# Designing a Nanobody Against an SCP2 Domain-Containing Protein

The target is an SCP2 domain-containing protein from Pseudonocardiaceae, and the binder is a nanobody; each chain is numbered sequentially from its first residue.

Target sequence: MEFMSQEHVEAMNELLTGSEEVSVAARKLPREYVLGYELTDGPADGATVHWQLRFGTGGTTFALTAVPDADVLLRGDWRVALTAMARNRRSEEQVDDGLVADGDMESLMAAVGEQFAVARKVATLETTFPV

Starting nanobody: EVQLVESGGGLVQAGGSLRLSCAASGRTISDYNMGWFRQAPGKERTFVARIYNILGFTYYADSVKGRFTISRDNAKNTVYLQMNSLKPEDTAIYYCAATESYGSVEDYDYWGQGTQVTVSS

Computed backbone of the complex, before any changes:
């Protein structure tokens, strides 16, 4: 399946919803936190691509929708970001993804880093990058 | 359970550059948030730089911003500290550290033995 396609997001959310480990970690949160992505010049006639990760007290979910009021919003060029993500998966020395954070990333990581790590462990799936 | 070995330290003139390496074994560095610390003679160990295992986000102490760069290479299981525009006050033993924690930049679980960096005036 293609990375961050509707199929990929649905498959990840199915795994996350069914995971007690995700639920246990989520209950530690004092409130919901949201990380958004805004990726410009996307593959559909340059349309902006939106992702979000929602760290709720009941679990973690992905969505392919805009979230302008996220706790942190990561902005960058779609092709630069996905190219870097694909290269970093291949495990050469990391390259810059060009993403710029709007919001307090250090506070977000302190608040939800554990939940993010559990979600990544539970919902890792084989994907292909569209770059 | 992760073991860390620093290398690349040495003597360098002020204004020069060094690249430190931290080779990890036992576990993959992609499991950890990684950091560099330093301890000057007679002083407490202080934070230098951190790189998160999620998002690739980095943080630096104010005294090194713009001069030092932390990076990682997961294939080599190694973290780097590129140090440019070195000053005599950068003279210290440099330690690599690893943690699974996302909180305080001071709270790390695993430490290397250190590598000496000496910057002559």

Every structure and every outcome below is computed; nothing here has been measured at the bench.

## 1. Asn33Ser, Tyr52Glu and Ile54Leu

The first variant brings together Asn33Ser in CDR1 and Tyr52Glu and Ile54Leu in CDR2, and the set is predicted to be neutral. The starting nanobody remains the working design. Its Tyr52 lies against the target's Met109, a contact that Glu52 almost entirely gives up, and the binder's Tyr102 loses Met109 too. Leu54 keeps Ile54's contacts with the target's Met109, Phe116 and Ala117, adds Gly113, and gains a backbone hydrogen bond to Arg120. Residue 33 has no steady contact either way. Gains and losses may roughly cancel, but the three effects cannot be separated.

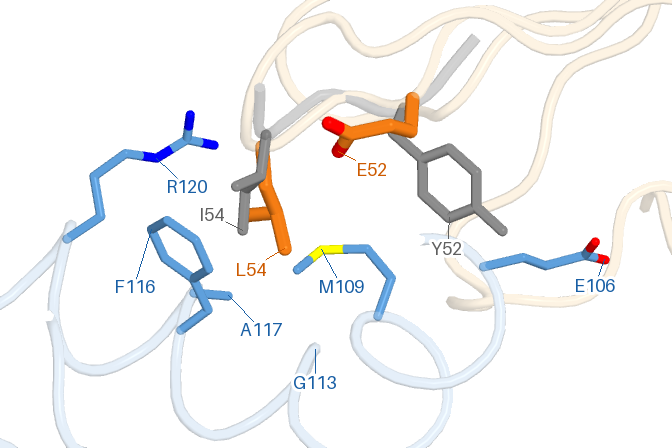
Close-up of Ile54Leu and Tyr52Glu, with the old side chains gray, the new ones orange and target residues including Met109, Phe116 and Arg120 blue. In every panel, a dashed line is a polar contact in that particular model; some don't hold up in repeat predictions, and the text doesn't count them.

## 2. Ile54Met

Here the only mutation is Ile54Met, in CDR2, and it is predicted to be deleterious, so the working design is unchanged. The contacts do not say why. Met54 still touches the target's Met109, Phe116 and Ala117, and it reaches Gly113 as well, while the binder's Val105 gains contact with Glu106. A longer contact list is not always a better interface.

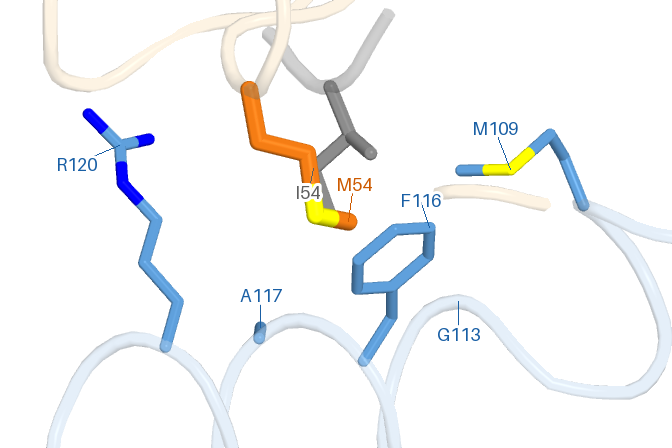
Close-up of Ile54Met beside the target's Met109, Gly113, Phe116, Ala117 and Arg120.

## 3. Tyr52Arg

This variant changes Tyr52 alone, to arginine, and is predicted to bind far worse. The working design stays. Tyr52 sets an aromatic ring against the target's Met109; with Arg52, the model cannot settle on a reliable placement, so there are no new contacts to interpret. A plausible reason is that a charged chain suits nonpolar Met109 less well than a ring does. The neutral Tyr52Glu set shows that a charge here need not always be so costly, at least alongside other mutations.

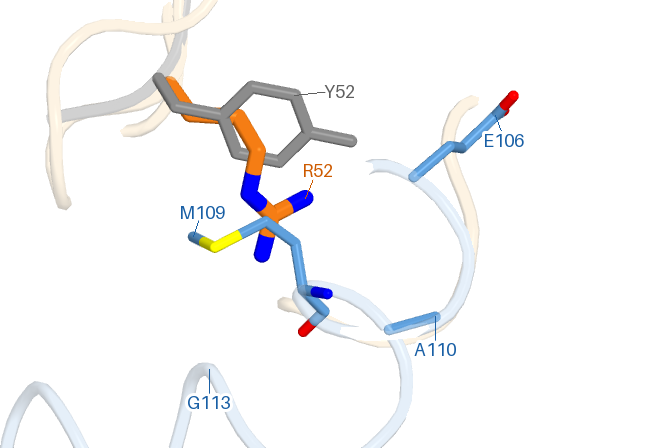
Close-up of Tyr52Arg, with the variant laid onto the working design's pose, near the target's Glu106, Met109, Ala110 and Gly113.

## 4. Leu55Pro

Leu55Pro, again in CDR2, is predicted to be beneficial, and it is carried forward into the working design. Leu55 touches the target's Met105 and Phe116; Pro55 leaves both and sits against Arg120 instead. The neighbors rearrange. Ile54 gains Gly113, and Phe57 gains Leu35 and Phe116, whereas Asn53 loses its backbone hydrogen bond to Arg120 and Tyr102 loses Ala117. The added nonpolar contact around Phe57 may outweigh what residue 55 itself gives up.

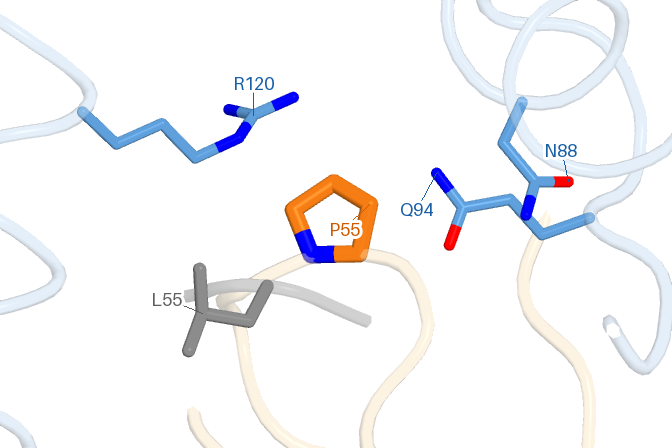
Close-up of Leu55Pro, with the old binder laid onto the new pose, near the target's Asn88, Gln94 and Arg120.

## 5. Tyr52Ser, Gly56Gln and Tyr59Leu

Three CDR2 mutations, Tyr52Ser, Gly56Gln and Tyr59Leu, are made together, and predicted affinity is far lower. The working design does not change. Before the mutations, Tyr52 covers the target's Met109, Tyr59 lies along Glu106, and Gly56 makes only slight contact with Asp97. Afterwards no trustworthy pose emerges. Small, polar Ser52 probably cannot replace the tyrosine ring over Met109, but the share of each mutation is unknown.

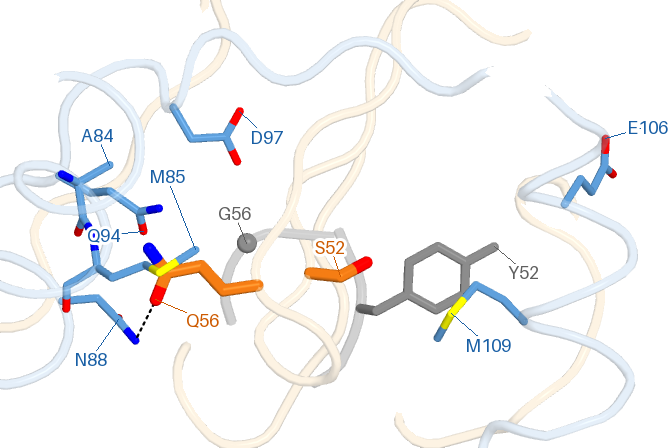
Close-up of Gly56Gln and Tyr52Ser, with target residues including Asn88, Gln94, Asp97 and Met109.

## 6. Ile54Thr

Ile54Thr is tested by itself and is predicted to bind worse, leaving the working design as it was. Ile54 nestles among the target's Met109, Gly113, Phe116 and Ala117. Thr54 keeps only faint contact with Met109 and makes an equally faint one with Arg120. Threonine is smaller and more polar than isoleucine, which likely makes it a poorer filler for this largely nonpolar surface.

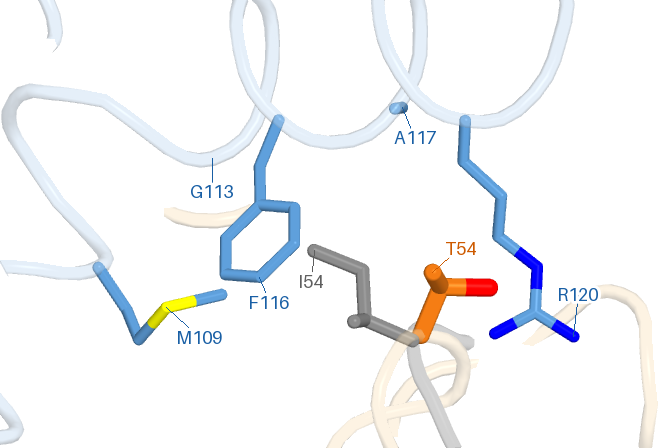
Close-up of Ile54Thr beside the target's Met109, Gly113, Phe116, Ala117 and Arg120.

## 7. Tyr52Asn, Phe57Val and Tyr102Asp

This variant combines Tyr52Asn and Phe57Val in CDR2 with Tyr102Asp in CDR3, and it is predicted to be strongly deleterious. The working design is kept. Tyr52 touches the target's Met109; Phe57 reaches Leu35, Leu74, Met105, Met109 and Phe116; Tyr102 covers Met109, Gly113 and Glu114. The variant yields no dependable pose. Losing three aromatic rings at once is a reasonable explanation, though the result cannot be pinned on any one of them.

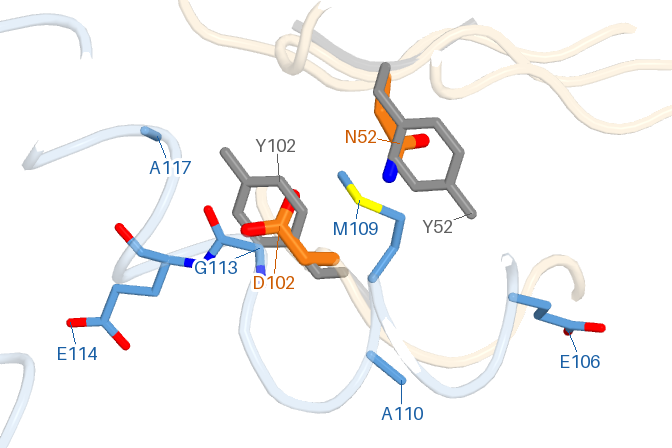
Close-up of Tyr102Asp and Tyr52Asn, with the variant laid onto the working design's pose, near target residues including Glu106, Met109 and Glu114.

## 8. Tyr52Leu

With Tyr52Leu as its sole mutation, this variant is predicted to bind worse, and the working design stands. Leu52 still lies against the target's Met109, as Tyr52 does. The losses are elsewhere: the binder's Phe57 drops Leu35 and Leu74, and Arg72, in the framework, loses a backbone-to-backbone hydrogen bond with Gln94. Touching Met109 is therefore not enough, and the smaller, non-aromatic side chain may support the surrounding interface less well.

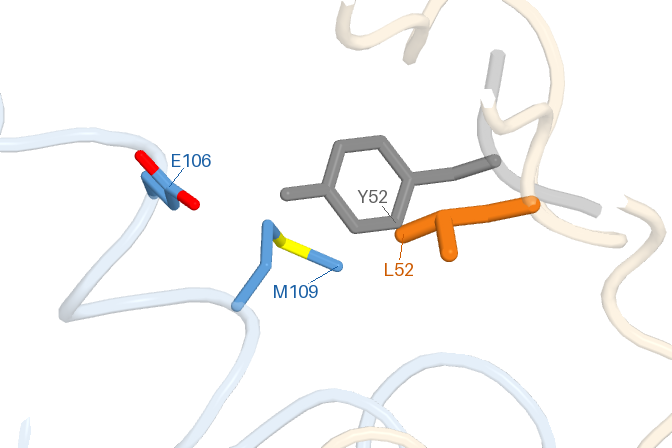
Close-up of Tyr52Leu beside the target's Glu106 and Met109.

## 9. Ile51Val

Ile51Val, at the start of CDR2, is predicted to be beneficial and joins Leu55Pro in the working design. Neither Ile51 nor Val51 makes a steady contact with the target. The one visible change is at the binder's Tyr59, which gains a hydrogen bond to Glu106. The benefit therefore looks indirect, perhaps because a slightly smaller side chain lets the loop settle differently.

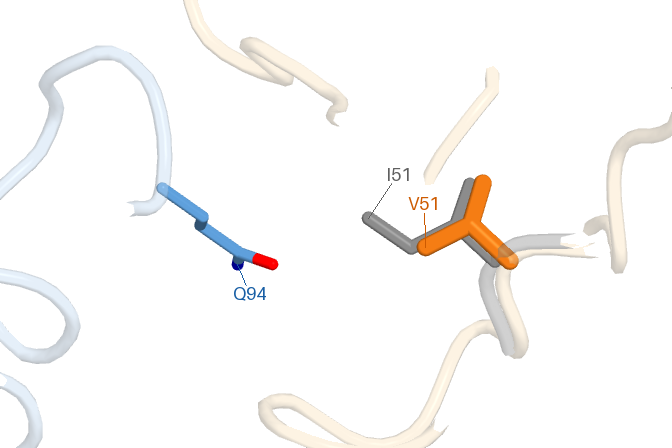
Close-up of Ile51Val, with the target's Gln94 shown.

## 10. Gly56Asn

In this variant Gly56 becomes asparagine, and the change is predicted to be deleterious; the working design is unaltered. Gly56 only grazes the target's Asp97. Asn56 lies firmly against Asp97, and its backbone forms a hydrogen bond to Gln94. Both changes look favorable on paper, so the contacts leave the worse prediction unexplained.

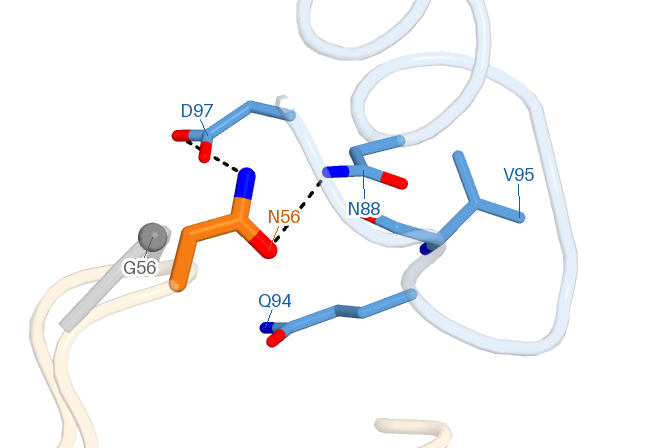
Close-up of Gly56Asn beside the target's Asn88, Gln94, Val95 and Asp97.

## 11. Phe57Tyr

Phe57Tyr adds a single hydroxyl group to a CDR2 ring, and the variant is predicted to bind far worse. The working design stays in place. Phe57 touches the target's Leu35, Leu74, Met105, Met109 and Phe116, but Tyr57 keeps only Met105. The whole pose shifts: Pro55 exchanges Arg120 for Met105 and Met109, Gly56 gains a backbone hydrogen bond to Gln94, Ile54 loses Met109, and Tyr102 loses Glu114. A polar hydroxyl is probably unwelcome among so many nonpolar side chains.

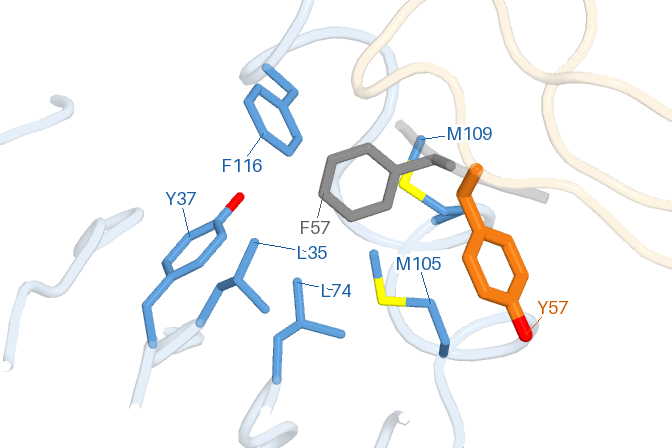
Close-up of Phe57Tyr, with target residues including Leu35, Leu74, Met105, Met109 and Phe116.

## 12. Tyr102Arg

The mutation here is Tyr102Arg, in CDR3, and predicted affinity is far lower, so nothing is carried forward. Tyr102 rests on the target's Met109, Gly113 and Glu114. Arg102 might be expected to attract negatively charged Glu114, yet the variant gives no reliable pose. Any such attraction apparently does not make up for the lost aromatic surface.

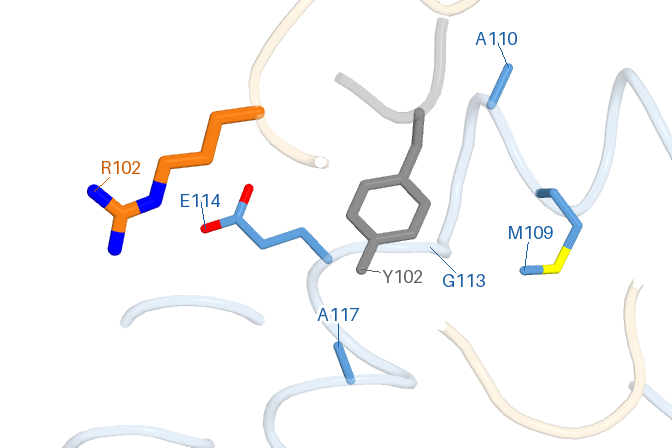
Close-up of Tyr102Arg, with the variant laid onto the working design's pose, near target residues including Met109, Gly113 and Glu114.

## 13. Pro55Ile, Gly56Asn and Tyr59Ile

This CDR2 trio, Pro55Ile, Gly56Asn and Tyr59Ile, is predicted to be beneficial, and all three mutations enter the working design. Ile55 leaves the target's Arg120 for Met105, Met109 and Phe116. The Asn56 side chain hydrogen-bonds to the backbone of Val95. Ile59 keeps its contact with Glu106 but loses Tyr59's hydrogen bond. Nearby, Ile54 gains a backbone hydrogen bond to Arg120; Phe57 gains Ala101 but loses Leu35 and Phe116, and Tyr102 loses Glu114. Nonpolar Ile55 suits its new neighbors, but the credit belongs to the set: Gly56Asn alone was predicted to be deleterious beside Pro55.

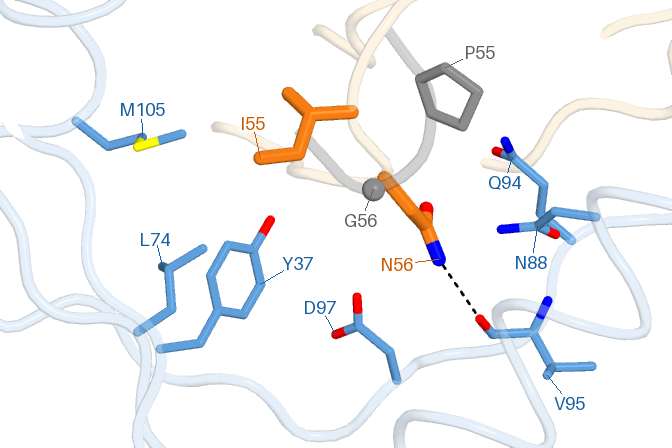
Close-up of Pro55Ile and Gly56Asn, with target residues including Gln94, Val95, Asp97 and Met105.

## 14. Tyr52Leu

Tyr52Leu returns, now in the updated working design, and is predicted to be strongly deleterious. The working design holds. Leu52 again keeps contact with the target's Met109, but this time the binder's Ile55 loses its own contact with that residue. As before, a smaller side chain without a ring seems a poor stand-in for tyrosine.

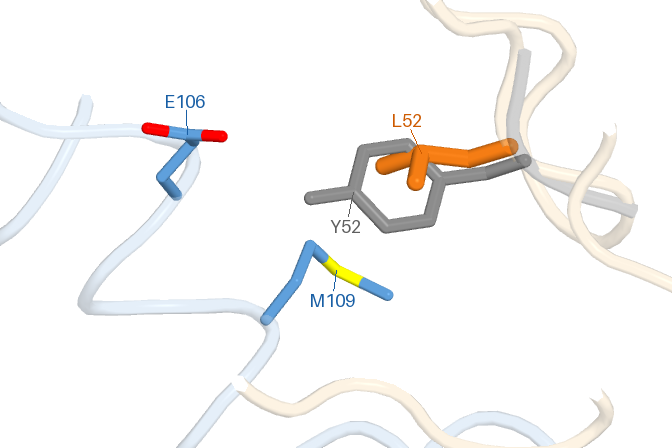
Close-up of Tyr52Leu in the updated design, beside the target's Glu106 and Met109.

## 15. Ile55Arg, Tyr102Lys and Val105Tyr

The variant joins Ile55Arg in CDR2 to Tyr102Lys and Val105Tyr in CDR3, and it is predicted to bind far worse; the working design is retained. Ile55 touches the target's Met105, Met109 and Phe116, Tyr102 covers Met109, Gly113 and Ala117, and Val105 lies against Glu106. No credible pose replaces these contacts. Two positive charges facing a mostly nonpolar patch are a likely problem, although the mutations were not tested separately.

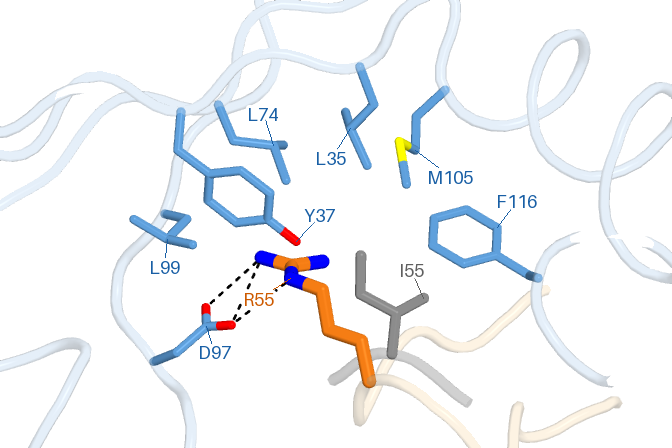
Close-up of Ile55Arg, with target residues including Leu35, Leu74, Met105 and Phe116.

## The final design

The best design is the one reached with the CDR2 trio. It differs from the starting nanobody by Ile51Val, Leu55Ile, Gly56Asn and Tyr59Ile, and is predicted to bind far better.

Final nanobody: EVQLVESGGGLVQAGGSLRLSCAASGRTISDYNMGWFRQAPGKERTFVARVYNIINFTIYADSVKGRFTISRDNAKNTVYLQMNSLKPEDTAIYYCAATESYGSVEDYDYWGQGTQVTVSS

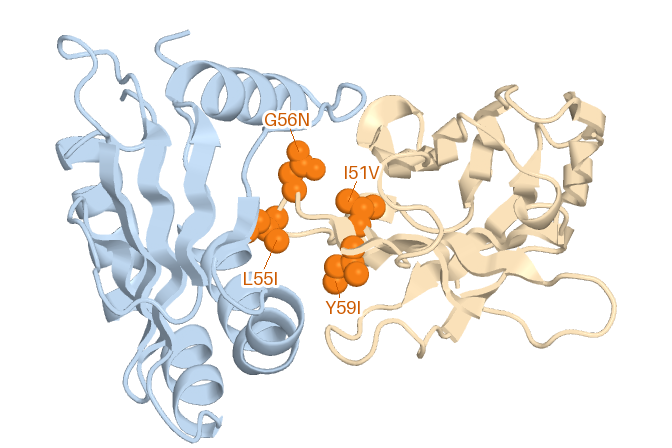
The whole final complex, with the target pale blue, the binder pale orange and the side chains that differ from the start shown as orange spheres.

## What this target wants from a binder

The heart of the modelled interface is a nonpolar patch on the target, built around Met105, Met109, Phe116 and Ala117. The predictions favor meeting it with aromatic residues at binder positions 52, 57 and 102. Tyr52 is best kept: leucine was worse in two backgrounds and arginine far worse, while glutamate was tolerated only within a neutral set. Phe57 should stay free of a hydroxyl. Tyr102 should not become arginine, and aspartate and lysine appeared there only in failing combinations.

Position 54 favors isoleucine over methionine or threonine, with leucine a possible alternative. Position 55 depends on context: proline improved on leucine, then isoleucine did well as part of a set, while arginine appeared only in a failing one. Asn56 and Ile59 are supported only together with Ile55. Val51 helps without touching the target.

At the edge, framework residues Arg19, Ser71, Arg72 and Asp73 meet the target's Glu93 and Gln94 through a salt bridge and hydrogen bonds. None was mutated, so keeping them is the cautious choice. Above all, the predictions advise against placing charge or extra polarity where the binder faces the nonpolar patch, and against judging a mutation by its number of contacts alone.